The binder covered a patch of β-strands and loops, along with one helical residue, on translation initiation factor 1A from Methanomicrobia. This surface mixed charged side chains with exposed nonpolar ones.

Target sequence: MYKPRSQGKRKPAQAGGEVTRVRTPRRGDGEILGTVTKLLGASHLNVVCMDGVTRMCRIKGTMKKRTWIREGDIVIVVPWEIQEDKADVVYRYTGPQADWLRQKGYLSAPGS

Starting binder, a helical miniprotein of 76 residues: QPSLRERYRRMNRAEKEELFRQFNRMERQFLEAYEQNGGELSPEEVERQDRILDEYWDVFKDEMQKEYREQRQQQQ

Modelled complex:
Amino acid sequence: MYKPRSQGKRKPAQAGGEVTRVRTPRRGDGEILGTVTKLLGASHLNVVCMDGVTRMCRIKGTMKKRTWIREGDIVIVVPWEIQEDKADVVYRYTGPQADWLRQKGYLSAPGS
Amino acid sequence: QPSLRERYRRMNRAEKEELFRQFNRMERQFLEAYEQNGGELSPEEVERQDRILDEYWDVFKDEMQKEYREQRQQQQ
Repeated sequence: MYKPRSQGKRKPAQAGGEVTRVRTPRRGDGEILGTVTKLLGASHLNVVCMDGVTRMCRIKGTMKKRTWIREGDIVIVVPWEIQEDKADVVYRYTGPQADWLRQKGYLSAPGS
Repeated sequence: QPSLRERYRRMNRAEKEELFRQFNRMERQFLEAYEQNGGELSPEEVERQDRILDEYWDVFKDEMQKEYREQRQQQQ
């Protein structure tokens, strides 16, 4: 049953254990976490992904209008199947959400 | 004029592969120009290139990857 939205909707939780809903990457959809390392201009950015691969990524125009991405941000990307060093950015975490990911171990570097 | 997607769908495999190579070359050339001369590119030129790249990304993501998956399934 559909419920209409009302005033006073739940606010996102804060970092440090008050974050109640943090999206995690879905491996079945090809999603992977990464850190933005460089803004390349024209909606392009480099992301160092948790699998160790640096990818050139694009932000689609609709997401670009709603999301301000900066170097150091944590994002979810979906690598291309036909060119693995390209990916689409599909989500950007807020600072508190990224802190939650760190505390839970999602951003631990793979072994060197 | 037919859309990029309509033109892509009418291409044979060799034409699609050439289009993909041309796209990668165009993208690289634009990003190199942006890095070297970023403050000198007009906002209109950057926006125009951004729209062109969006269209190509969508076509390859939607069409070429789908064809790639279908080819793998037929060869299992």

The binder's second helix ran from the target's K38–H44 stretch to its W80–Q83 loop. The third helix met the same loop, as well as target R58, K64 and D88. All structures and effects on binding described here were computed, not measured. Each round made one change to the working design, the best sequence up to that point.

## Round 1: Y68→F

Binder Y68, in the third helix, rested against target E81 and I82. Replacing it with phenylalanine left predicted binding about the same. The new ring touched the same residues, suggesting that the hydroxyl added little. The starting sequence remained the working design.

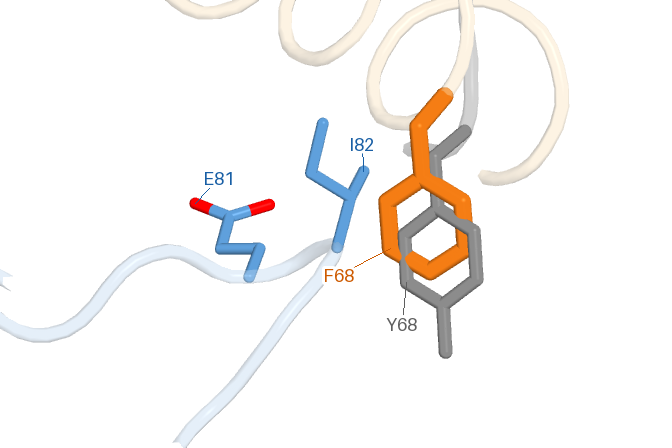
Y68→F, with the old side chain in gray, the new one in orange, and target E81 and I82 in blue. Throughout, dashed lines are the polar contacts of just the one model drawn; the discussion ignores those that don't recur across predictions.

## Round 2: F60→I

Isoleucine replaced binder F60, a third-helix residue that lay against target W80. The variant came out behind in the prediction and was dropped. I60 made no steady target contact, and binder F20 also lost touch with W80. The shorter, branched side chain probably could not reproduce phenylalanine's fit.

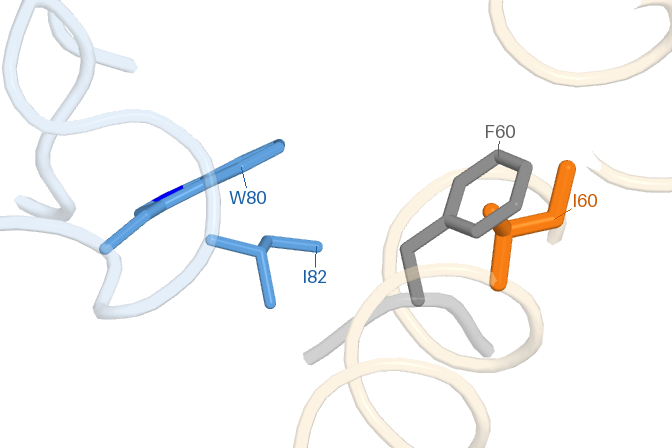
F60→I beside target W80 and I82.

## Round 3: D50→E

In the third helix, binder D50 formed hydrogen bonds with target S43 and R58 and salt bridges with R58 and K64. Lengthening it to glutamate made no clear difference in silico, so aspartate stayed. E50 kept target S43 and K64, lost R58 and touched A42, an exchange that may have balanced out.

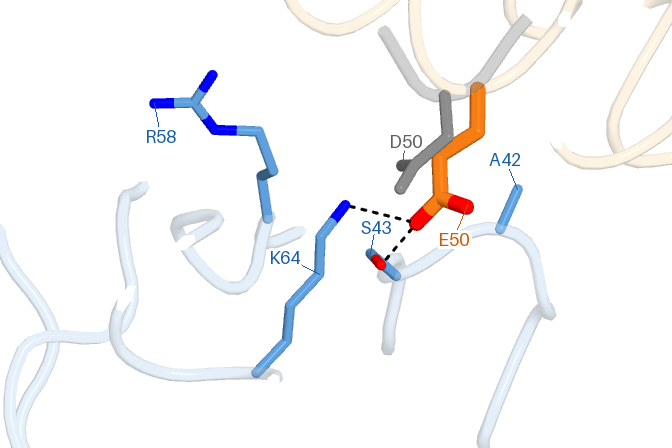
D50→E among target A42, S43, R58 and K64.

## Round 4: M64→V

Binder M64, which reached from the third helix to target I82, became valine. This variant was predicted to bind far more weakly and was discarded. Valine still touched I82, but neighboring binder Q65 lost its contact with target W80 and its hydrogen bond to the E81 backbone. A short, β-branched residue may have altered how the helix sat against the loop.

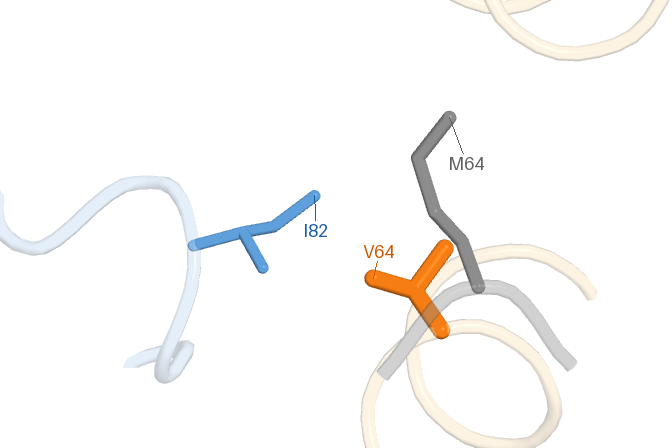
M64→V next to target I82.

## Round 5: N24→L

Leucine took the place of binder N24, a second-helix residue hydrogen-bonded to target Q83 and K86. The change was predicted to diminish binding greatly and was not kept. L24 only grazed those partners, and binder D50 lost its links to target R58. Leucine is similar in size but has no amide, so the missing hydrogen bonds were the likely cause.

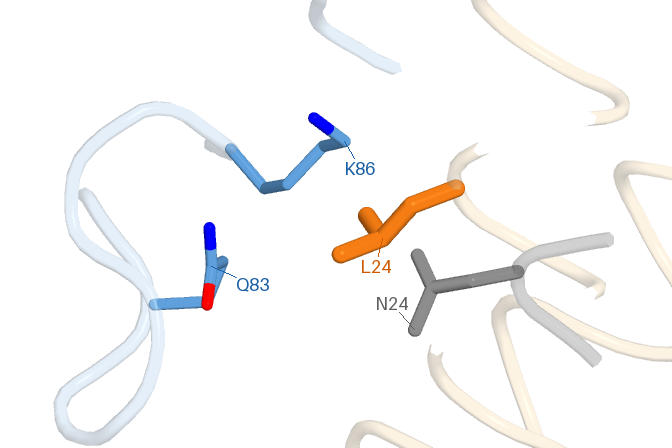
N24→L with target Q83 and K86.

## Round 6: E27→L

Binder E27, in the second helix, touched target H44 and M56, with a hydrogen bond to H44 and a salt bridge to K86. With leucine there, the design fell far behind in the prediction and was set aside. L27 still touched H44 and M56, but the polar links were gone. Extra nonpolar contact from binder L31 apparently could not make up for the carboxylate.

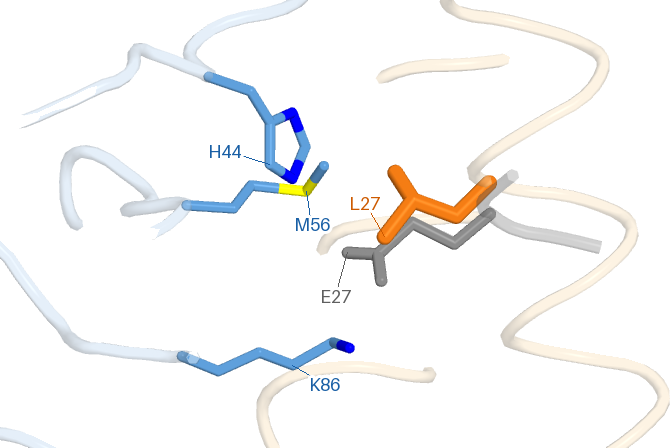
E27→L near target H44, M56 and K86.

## Round 7: E35→A

Farther along the second helix, binder E35, which paired with target K38, was trimmed to alanine. The prediction put the two designs roughly level, and E35 was retained. Alanine had no steady target contact, so the salt bridge seemed dispensable, as ion pairs exposed to water often are.

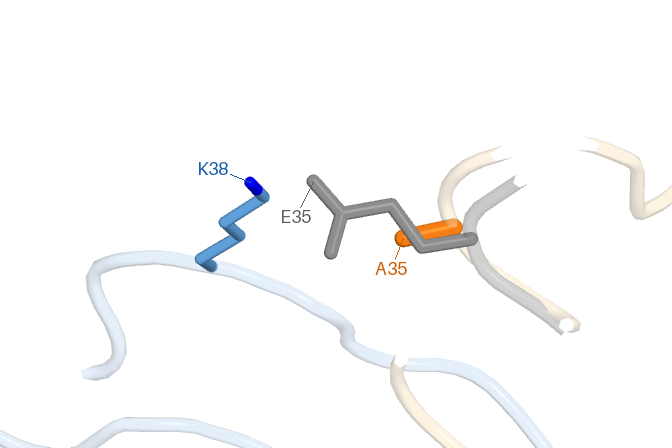
E35→A opposite target K38.

## Round 8: F30→P

Proline replaced binder F30, which leaned on target A42 from the second helix. The variant underperformed badly in silico and was dropped. It could not be placed reliably on the target, leaving its contacts unknown. Proline lacks the backbone NH that helical hydrogen bonding needs, so it may have distorted the helix besides removing the ring.

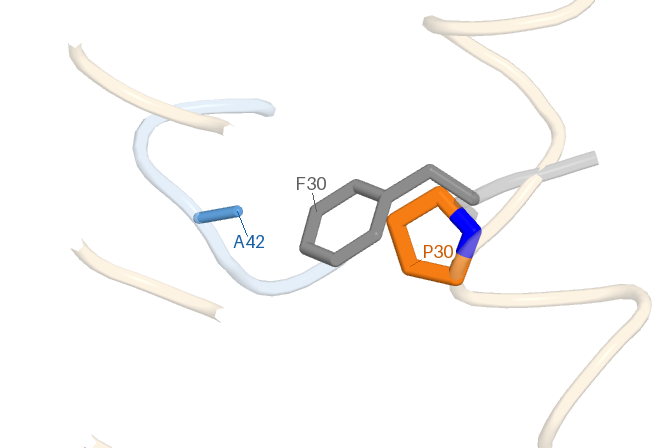
F30→P near target A42, with the variant laid onto the earlier design's pose.

## Round 9: F60→R

Binder F60, in contact with target W80, was changed to arginine. Predicted binding was much weaker, and phenylalanine stayed. The modelled arrangement was too uncertain to read contacts from. A flexible, charged side chain plausibly suited this spot poorly compared with a flat, nonpolar ring.

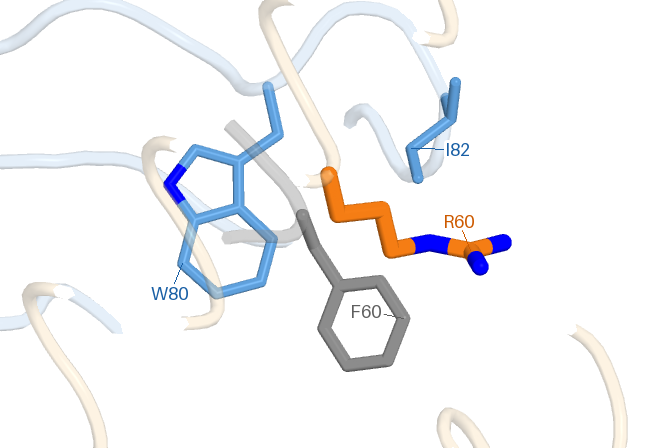
F60→R with target W80 and I82.

## Round 10: Q65→L

From the third helix, binder Q65 touched target W80, E81 and I82 and hydrogen-bonded to the E81 backbone. Leucine at this position was predicted to diminish binding sharply and was rejected. L65 touched only E81, while binder F20 and N24 also lost contacts with the loop. The glutamine amide probably helped hold that loop against both helices.

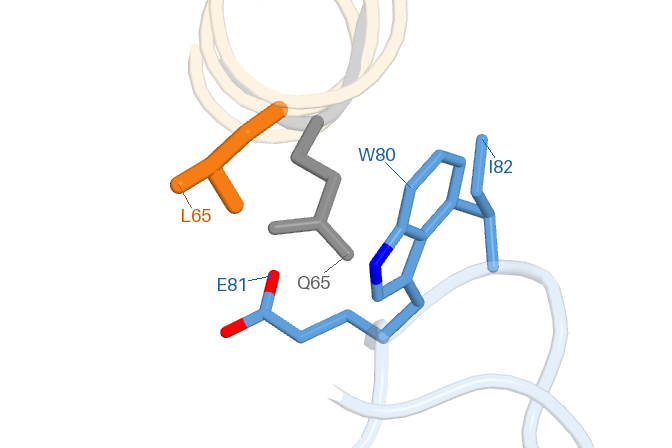
Q65→L alongside target W80, E81 and I82.

## Round 11: K61→R

Arginine replaced binder K61, a third-helix residue that lay against target W80 and formed a salt bridge with D88. The variant was predicted to bind more tightly and became the working design. R61 kept both interactions and also packed against D88. Its broad, flat guanidinium group may have fitted better between the ring and the carboxylate. Contacts shifted elsewhere too, including a new salt bridge from binder D54 to target K64.

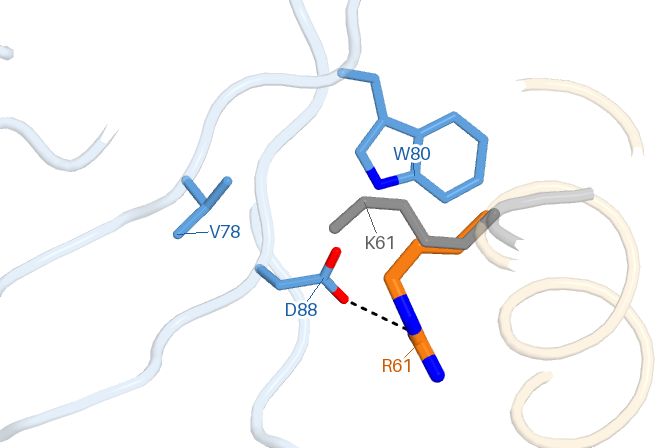
K61→R among target V78, W80 and D88.

## Round 12: F20→M

Binder F20, in the second helix, nestled against target W80, I82 and Q83. A methionine there came out far behind the R61 working design in the prediction and was not adopted. M20 reached the same residues, but binder Q65 and R69 lost packing contacts with the loop. The rigid ring may have supported the loop in a way that a flexible chain could not.

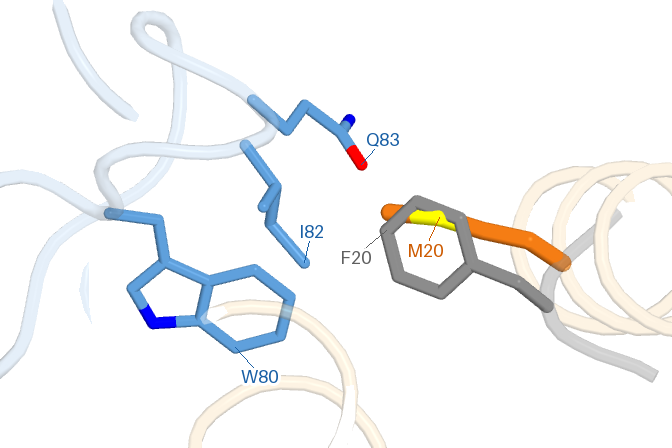
F20→M beside target W80, I82 and Q83.

## Round 13: F60→Y

Tyrosine added a hydroxyl to binder F60, the ring resting on target W80. The design underperformed by a wide margin in silico and was discarded. Y60 made only glancing contact with target W80 and I82, and binder Q65 lost W80. Together with the isoleucine and arginine results, this suggested a need for both the shape and the nonpolar character of phenylalanine.

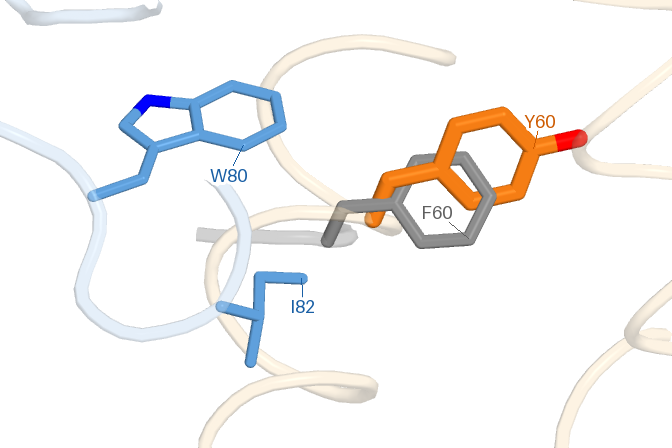
F60→Y near target W80 and I82.

## Round 14: D54→G

Binder D54, in the third helix, formed salt bridges with target R58 and K64, and glycine removed its side chain. The change was predicted to boost binding and joined R61 in the working design. G54 scarcely reached R58, but binder L31, D50 and L53 gained contacts with target L40, A42 and H44, respectively, while some others were lost. Although glycine usually destabilizes helices, the space it freed may have let the binder settle against this part of the target.

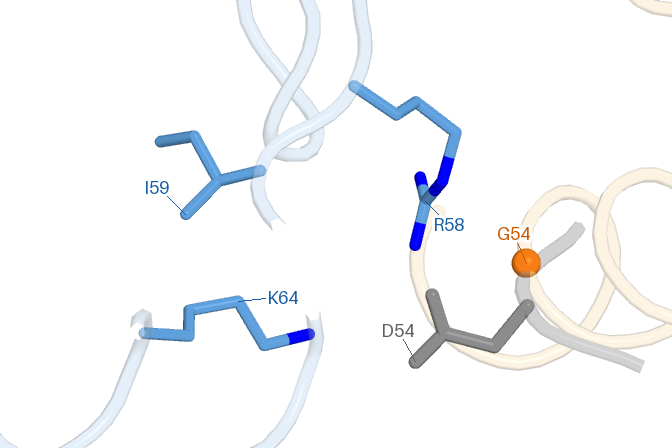
D54→G with target R58, I59 and K64.

## Round 15: Y34→D

Aspartate replaced binder Y34, which covered target L40 and G41 from the second helix. The variant was predicted to bind more weakly, so tyrosine stayed. D34 merely brushed L40. A short, charged side chain was probably a poor substitute for a broad ring over this nonpolar patch.

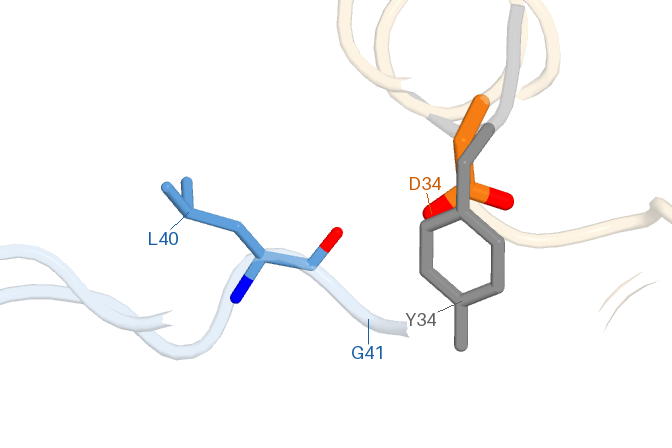
Y34→D next to target L40 and G41.

## Round 16: R69→N

Binder R69, in the third helix, lay along target E81 and formed a salt bridge with it. An asparagine variant came out behind in the prediction and was dropped. N69 hardly touched E81, and although binder Q65 gained a hydrogen bond to that residue, other loop contacts disappeared. Arginine's reach and charge both plausibly mattered.

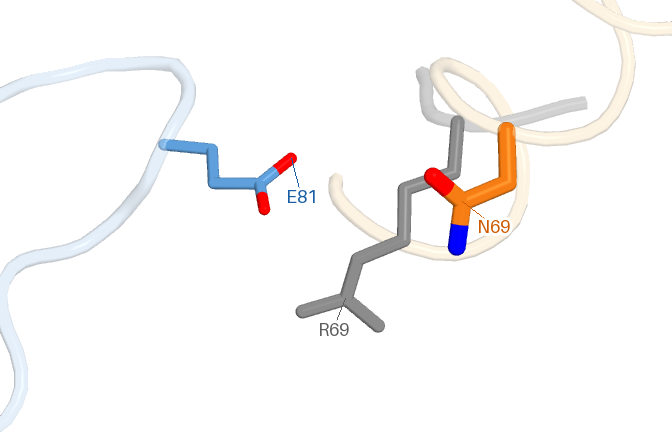
R69→N facing target E81.

## Round 17: R72→Q

One helical turn farther on, binder R72, which also formed a salt bridge with target E81, became glutamine. Predicted binding was essentially unchanged, and the working design kept R72. Q72 had no steady target contact, but binder R69 may have been a sufficient partner for E81.

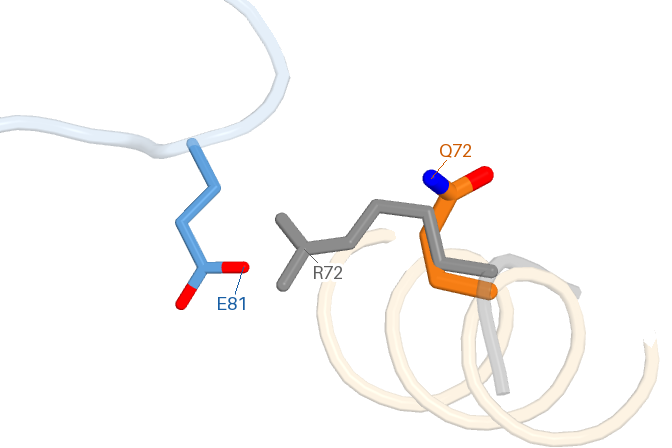
R72→Q near target E81.

## What the predictions favored

The best design carried K61→R/D54→G. It was predicted to bind far more tightly than the starting design, and its interface was modelled with confidence.

Final sequence: QPSLRERYRRMNRAEKEELFRQFNRMERQFLEAYEQNGGELSPEEVERQDRILGEYWDVFRDEMQKEYREQRQQQQ

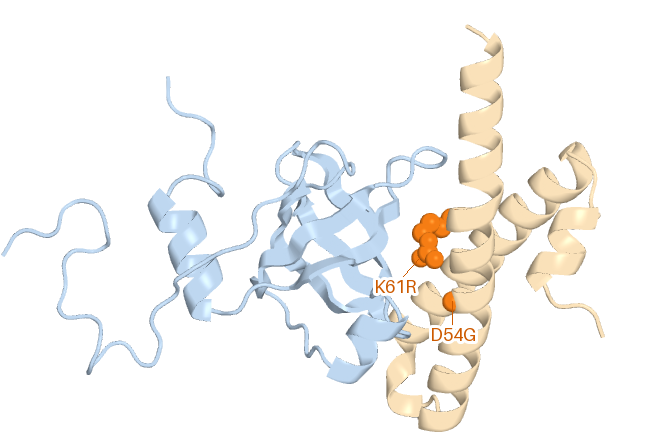
The final complex, with the target in pale blue, the binder in pale orange and the changed positions, K61→R/D54→G, as orange spheres.

Around the target's W80–Q83 loop, the predictions favored closely fitted nonpolar side chains on the binder: phenylalanine at 20 and 60, and methionine at 64. They also favored specific polar groups: the amide of binder N24 for target Q83 and K86, the amide of Q65 for the target's E81 backbone, and the carboxylate of E27 for target H44 and K86. Arginine was preferred at binder 61, beside target W80 and D88, and at 69, beside target E81. Elsewhere on the binder, tyrosine at 34 and glycine at 54 each did better than aspartate. Binder W57 made broad contact but was never varied, so its importance went untested.

Salt bridges were not equally valuable: those from binder E35 and R72 could each be removed with little predicted effect, as could the Y68 hydroxyl. The changes to avoid, according to the predictions, were leucine in place of the hydrogen-bonding residues at binder 24, 27 and 65, proline at helical position 30, and even modest reshaping of the nonpolar side chains at 20, 60 and 64.